The target was a nuclear transport factor 2 family protein from Sphingobium.

Target sequence: MSREESAVEAIRNLKGRYFRVIDTKCFDELHDMLTEDAYFDLDDIVDRGPDGSILAPAQLAELFPGNQPAVVRGRADMVAFITAALSPVISIHHGFTPEIEVEGDSAKAIWPMEDIFFERAPPHGRIRQAYGHYVDVYRREGGVWRIAGQSLSFLHQRWFGKEGQAK

Starting binder sequence: MDEYLRELLETAKRLFRIAQSSGNPNERAILFLIDHLAGIAEVLLDRIGDDDEEARRIIREIIEVREEAIEWYRRR

Co-folded model of the target and the binder:
């Protein structure tokens, strides 16, 4: 197996583990999966309202009047962000066949993805579904591949009112 | 349900305090997360009974945190 093929397999395993870890709420395991300077870029999804609709320019100006990006920087802050976002729900994240490019100790990947949120308590009604892409950057440190950054974008997002019903 | 909703409210309040702290570079991402929590609360509002006044009150408080955070962000 070439170095590139080994890196591709390591990166696929890493992303799969990432999804399992966040969905099983084992958030303390994230620290070893991220570089110290890792980032989570949310800028592409903050332009949407709670119902997944694209916000009108006036609404965007009200919510985000500056040019400051919506990026969480640093491993500790990224873990805290993910923990706060996902602890309130049962979450299921799926990644699909990726596009991965490896260059030395760096790599990029595009992951088609979906996520689904349910209520934590019975009857576990559906809260939200989203579909889009992770655009990830990876770095190999001391022989170990870690997530150096991820950017999330949604093609579609849907929030549900009553269990199983669209709003 | 009430305990879950109180957890959401406390998280939203804590996030707002963090966003207001001087020199916090993540204000916009924190505001998004507050909005995310309020969105969850809005979905749950459709699923609680009209007679559950405590749950409805907590949900309104979560939504108020979002509104206060948006207003704060606009003014700064």
């Amino acid at each position: 197996m070439s170095r590139e093929e080994s890196a591709v397999e390591a990166i696929r395993n890493l992303k799969g583990r990432y999804f399992r870890v966040i969905d099983t709420k084992c958030f303390d395991e994230l620290h070893d999966m991220l570089t110290e300077d890792a980032y989570f870029d949310l800028d592409d999804i903050v332009d949407r309202g709670p119902d997944g609709s694209i916000l009108a320019p006036a609404q965007l100006a009200e919510l985000f009047p500056g040019n400051q990006p919506a990026v969480v920087r640093g491993r500790a802050d990224m873990v805290a962000f993910i923990t706060a976002a996902l602890s309130p729900v049962i979450s299921i994240h799926h990644g699909f066949t990726p596009e991965i490019e490896v260059e030395g100790d760096s790599a990029k990947a595009i992951w088609p993805m979906e996520d689904i949120f349910f209520e934590r308590a019975p009857p576990h009604g559906r809260i939200r579904q989203a579909y889009g892409h992770y655009v990830d950057v990876y770095r190999r440190e001391g022989g170990v591949w870690r997530i150096a950054g991820q950017s999330l974008s949604f093609l579609h997002q849907r929030w549900f009112g009553k269990e199983g019903q669209a709003k | 349900m009430d305990e879950y909703l109180r957890e959401l409210l406390e998280t939203a309040k804590r996030l707002f305090r963090i966003a207001q702290s001087s020199g916090n570079p993540n204000e916009r991402a924190i505001l998004f997360l507050i909005d995310h929590l309020a969105g969850i609360a809005e979905v749950l509002l459709d699923r609680i009974g009209d007679d559950d006044e405590e749950a409805r009150r907590i949900i309104r408080e979560i939504i108020e945190v979002r509104e206060e955070a948006i207003e704060w962000y606009r003014r700064r």

Every effect on binding described here, like every structure, was computed by a prediction model; none was measured in a laboratory.

### Mutant 1: R47H + R66Q

What the R47H + R66Q mutant did to predicted binding, relative to the starting design, was reduce it. In the middle helix of the binder, R47 had formed a salt bridge with target E119 and hydrogen bonds to the backbone of target R126 and G161. H47 kept a hydrogen bond to E119 and reached the backbone of G161 and K162, but the salt bridge was gone. In the third helix, R66 had only grazed target P50, whereas Q66 rested on I54. Histidine is mostly uncharged at neutral pH, so a weaker pairing with acidic E119 may have contributed, though the two mutations were not separated. The starting design remained the best design so far.

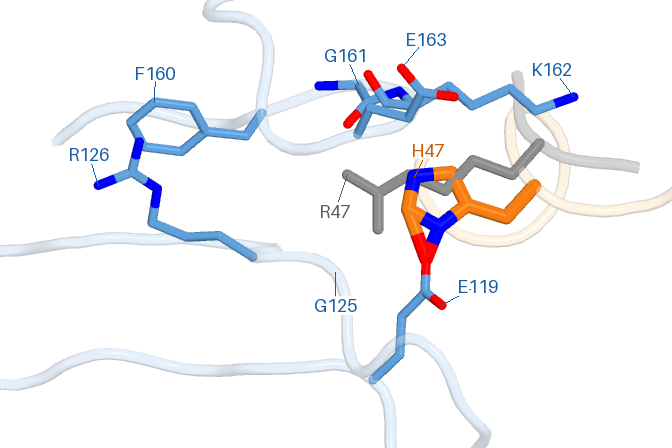
Close-up of R47H, with the old side chain in gray, the new one in orange and target residues, including E119, G161 and K162, in blue. Only one of the repeated predictions is pictured each time, with dashes for its possible hydrogen bonds; the discussion ignores those that don't recur across predictions.

### Mutant 2: E7L + R47K

For E7L + R47K, the direction of predicted binding to the target was downward. E7, in the first helix, had paired with target R120 through a salt bridge; L7 merely brushed that residue. K47 preserved the salt bridge with target E119 but not the hydrogen bonds to the backbone of R126 and G161. Elsewhere, binder N26 gained contacts with target V72 and R73. Leucine carries no charge to offer R120, which may explain part of the loss, but the share of each mutation is unknown. The mutant was not carried forward.

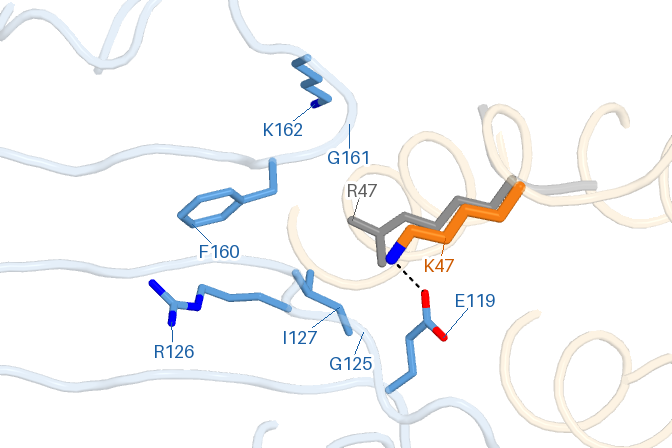
Close-up of R47K, showing target residues E119, R126 and G161 among the neighbors.

### Mutant 3: R28K + L45A

With R28K + L45A, the predicted hold of the binder on the target tightened. At the start of the middle helix, R28 had formed salt bridges with target D43 and D47. K28 kept the one with D43, the packing against F64 and A70, and the hydrogen bond to the backbone of Q68. Position 45 had no lasting contact with the target before or after. Since contacts were mostly kept or lost, they do not explain the gain, and neither mutation can be given the credit. This mutant became the best design so far.

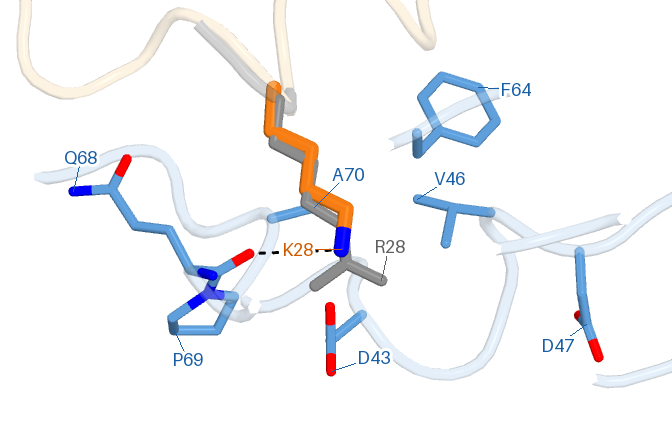
Close-up of R28K, showing target residues D43, D47, F64, Q68 and A70.

### Mutant 4: R14A + R74N

For the R14A + R74N mutant, predicted affinity matched that of the best design so far. R14, in the first helix, made no lasting contact with the target, and neither did A14. In the third helix, R74 had formed a hydrogen bond to the backbone of target E62 while resting on P65; N74 kept only the contact with P65. Asparagine is shorter than arginine, which may be why the bond was lost. Its loss carried no visible cost in this pair. The best design so far was unchanged.

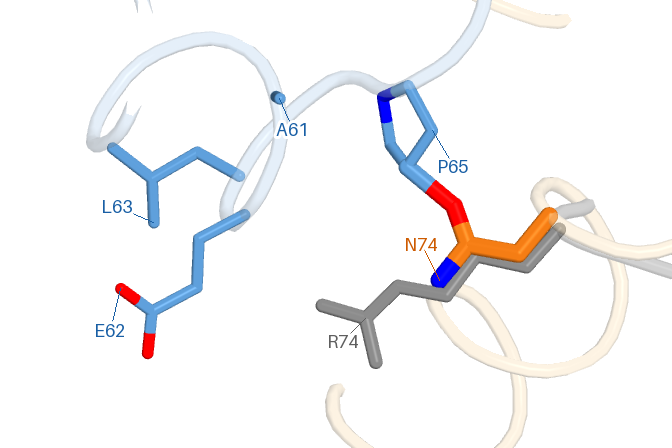
Close-up of R74N, showing target residues E62 and P65.

### Mutant 5: N26W + I70W

N26W + I70W was examined next, and predicted binding to the target was diminished by it. N26, in the loop before the middle helix, had formed hydrogen bonds to target D77 and to the backbone of R73, and had touched V72. W26 kept the bond to D77 and the contact with V72, and added F81, but lost the bond to R73. In the third helix, I70 had only skimmed target L63, and W70 touched nothing lastingly. Tryptophan is far bulkier than asparagine and may have suited this polar spot poorly, though I70W could also have contributed. The mutant was set aside.

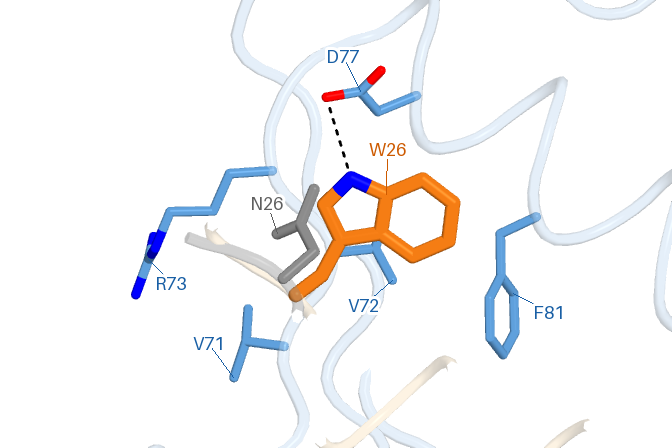
Close-up of N26W, showing target residues V72, R73, D77 and F81.

### Mutant 6: G39N

Predicted binding strength for the G39N mutant seemed level with that of the best design so far. G39, midway along the middle helix, had only brushed target W159. N39 lay against that tryptophan, and the neighboring I40 gained contact with it too. The added side chain therefore brought more contact but no predicted benefit, and the contacts do not show why. The best design so far stayed in place.

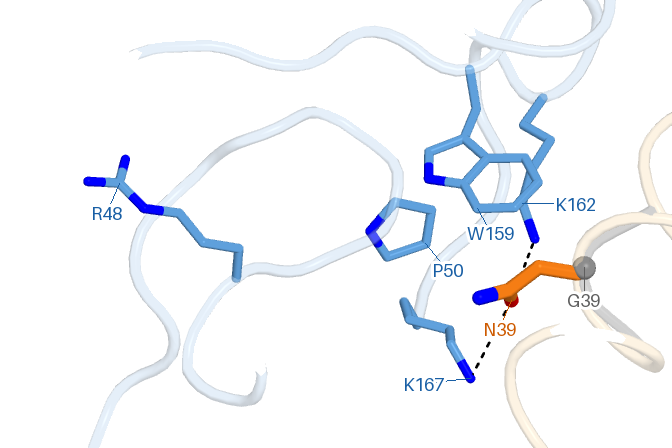
Close-up of G39N, showing target residues including W159 and K162.

### Mutant 7: K28G + F32Y

What the K28G + F32Y mutant did to predicted binding, relative to the best design so far, was reduce it. K28 had paired with target D43, packed against F64 and A70, and bonded to the backbone of Q68; G28 only skimmed Q68, P69 and A70. One turn along the helix, F32 had rested on target I45, while Y32 touched L42, I45 and V46. Glycine has no side chain with which to replace lysine's charge or reach, a likely source of the loss, although this pair alone could not prove it. The mutant was not kept.

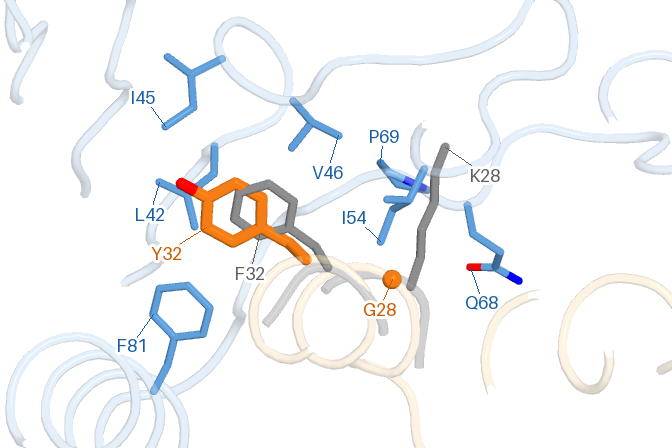
Close-up of F32Y and K28G, showing target residues including L42, I45, V46 and Q68.

### Mutant 8: H36Y

For H36Y, the direction of predicted binding to the target was upward. H36, at the center of the middle helix, had rested on target F117. Y36 kept that contact, added A85 and W159, and formed a hydrogen bond to the backbone of A85. Nearby, I40 gained contact with W159, while L33 lost contact with A84. Tyrosine's larger aromatic ring probably suited this partly aromatic surface better. As the only mutation made, H36Y accounted for the predicted gain, and this mutant became the best design so far.

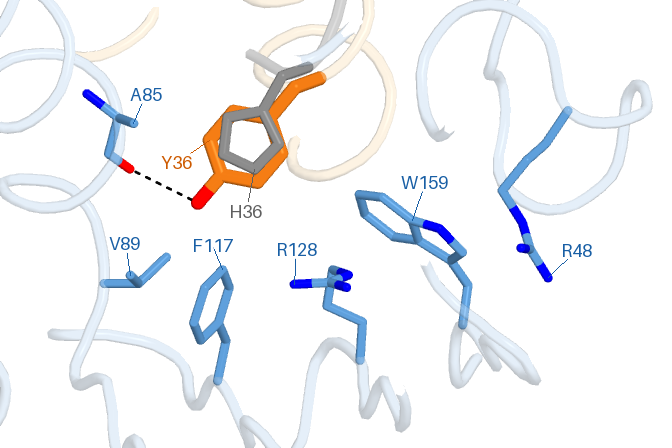
Close-up of H36Y, showing target residues A85, F117 and W159.

### Mutant 9: L15V + L31V

With L15V + L31V, the predicted hold of the binder on the target tightened. Position 15, in the first helix, grazed target A84 both before and after. In the middle helix, L31 had packed against target F64, whereas the smaller V31 only brushed it. L33 regained its contact with A84. Losing contact at position 31 would not by itself suggest a gain, so the contacts leave the result largely unexplained, and the two mutations were not separated. This mutant became the best design so far.

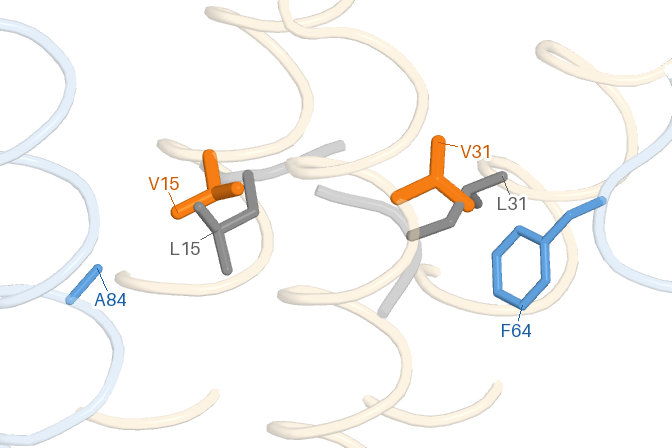
Close-up of L31V and L15V, showing target residues F64 and A84.

### Mutant 10: K28A + A29S

For the K28A + A29S mutant, predicted affinity decreased relative to the best design so far. A28 still touched target F64 and Q68, but the salt bridge with D43 and the hydrogen bond to the backbone of Q68 were gone. Beside it, A29 had rested on target A70, while S29 only skimmed A70 and its neighbors. Farther away, D46 lost its contacts with K162. Alanine cannot pair with acidic D43, a probable part of the loss, though A29S may have added to it. The best design so far was retained.

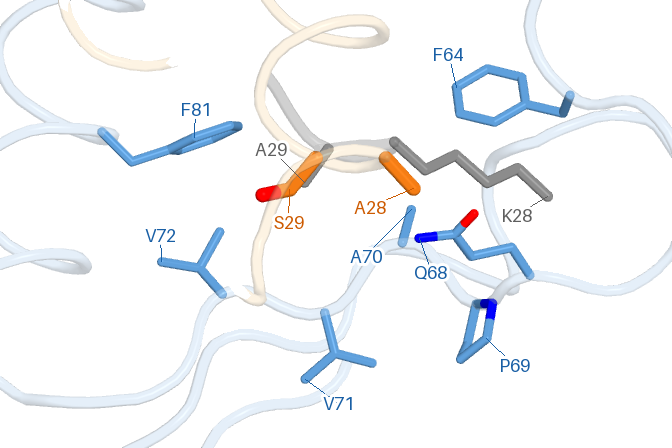
Close-up of K28A and A29S, showing target residues F64, Q68, A70 and V72.

### Mutant 11: F32Y

F32Y was examined on its own, and predicted binding to the target was unaffected by it. F32 had packed against target I45, V46 and F64; Y32 touched V46, F64 and A70. Both side chains are aromatic and similar in size, which may be why the exchange was tolerated. The result also makes K28G the likelier cause of the loss in mutant 7, although the surrounding design had changed since then. F32 was kept.

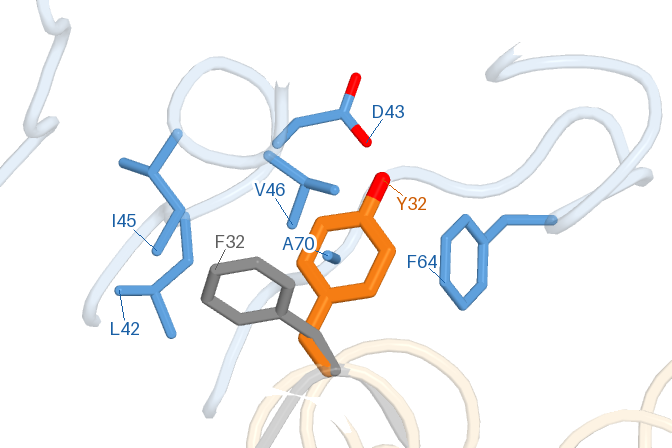
Close-up of F32Y, showing target residues I45, V46, F64 and A70.

### Mutant 12: E42A

Predicted binding strength for the E42A mutant seemed level with that of the best design so far. E42, in the second half of the middle helix, had barely reached target A166, and A42 had no lasting contact. With so little interaction to lose, a neutral result was unsurprising. The best design so far was unchanged.

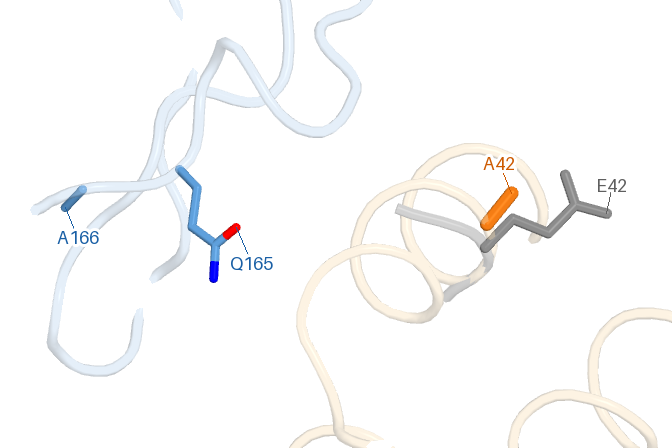
Close-up of E42A, showing target residues Q165 and A166.

### Mutant 13: L33Y

What the L33Y mutant did to predicted binding, relative to the best design so far, was reduce it greatly. L33, on the middle helix, had packed against target F81, A84 and A85. Y33 kept the two alanines and gained a hydrogen bond to the backbone of A84, but lost F81. Contacts made by binder N26 and A29 were lost as well. Tyrosine is larger and more polar than leucine, and probably fitted this nonpolar site poorly. The mutant was rejected.

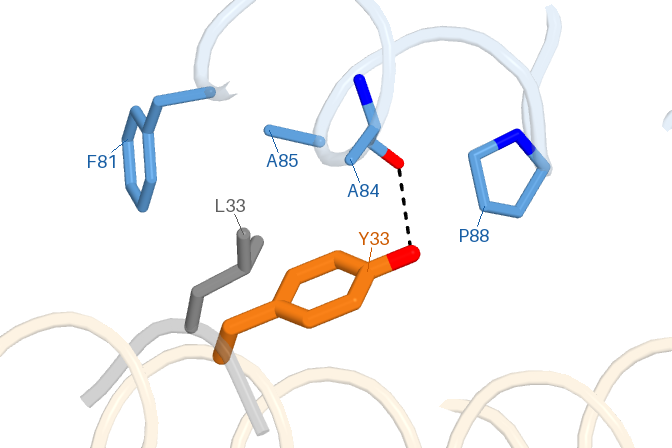
Close-up of L33Y, showing target residues F81, A84 and A85.

### Mutant 14: L44R

For L44R, predicted binding to the target moved in no direction. L44, toward the end of the middle helix, had rested on target E119. R44 added a salt bridge with E119 and a hydrogen bond to the backbone of P122. Meanwhile, Y4 in the first helix lost its hydrogen bonds to the backbone of P88 and R120. The new charge pairing may have been offset by those losses. The best design so far stayed as it was.

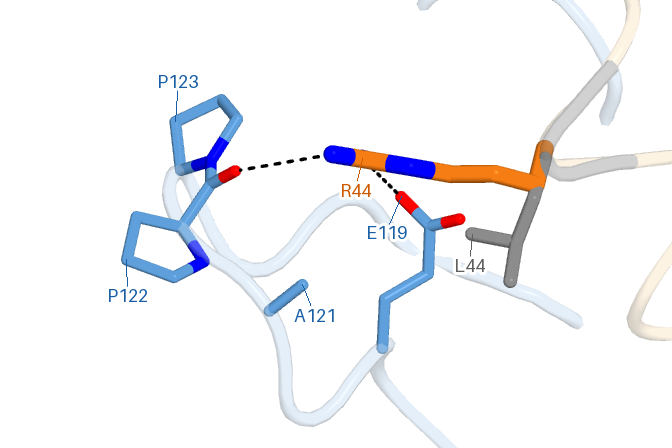
Close-up of L44R, showing target residues E119 and P122.

### Mutant 15: N26V + A29M

With N26V + A29M, the predicted hold of the binder on the target loosened greatly. N26 had bonded to target D77 and the backbone of R73 while touching V72; V26 only grazed V71. A29 had rested on target A70, whereas M29 spread over L42, A70, V72 and F81. Valine's side chain cannot form hydrogen bonds, so the lost polar contacts may have outweighed the added packing, though the two mutations were not separated. The mutant was not carried forward.

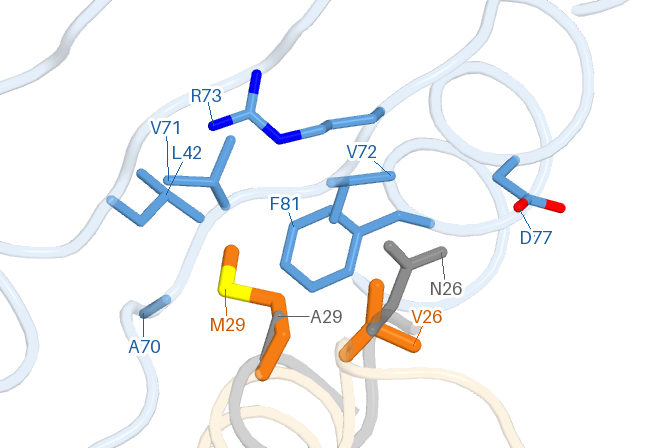
Close-up of A29M and N26V, showing target residues A70, V72, R73, D77 and F81.

### The best design

The best design overall was mutant 9, which carried R28K, L45A, H36Y, L15V and L31V. It was predicted to bind far more strongly than the starting design.

Final binder sequence: MDEYLRELLETAKRVFRIAQSSGNPNEKAIVFLIDYLAGIAEVLADRIGDDDEEARRIIREIIEVREEAIEWYRRR

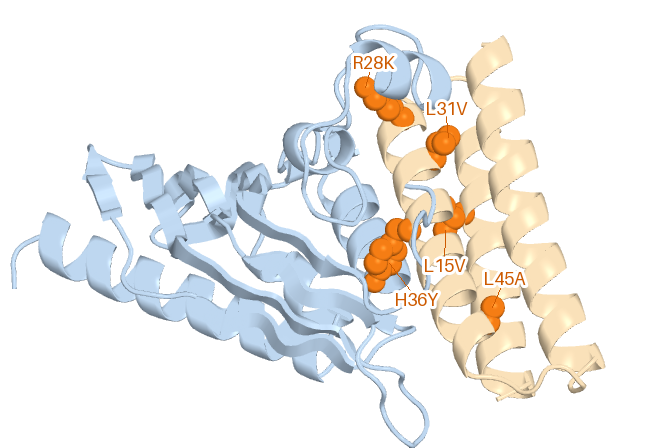
The whole final complex, with the target in pale blue, the binder in pale orange and the side chains that differ from the start as orange spheres.

### What this target wants from a binder

The predictions favored a middle helix that combined nonpolar, aromatic and charged side chains, each in its own place. The clearest evidence came from single mutations: position 36 favored tyrosine over histidine beside target A85, F117 and W159, while position 33 favored leucine over tyrosine against F81, A84 and A85.

Other lessons rest on paired mutations and are less certain. Position 28 appeared to need a long, positively charged side chain near target D43, with lysine present in the best design and both glycine and alanine accompanying losses. Arginine at 47 appeared preferable to histidine or lysine near E119. Asparagine at 26 appeared preferable to tryptophan or valine near R73 and D77, and a small alanine at 29 to serine or methionine. Glutamate at 7 may help by pairing with R120.

Position 32 accepted either phenylalanine or tyrosine, and positions 39, 42 and 44 tolerated the single changes tried. The predictions advise against removing the charge at 28, enlarging 33, or giving up the polar contacts at 26. They also caution against counting contacts alone: G39N and L44R added some without any predicted gain.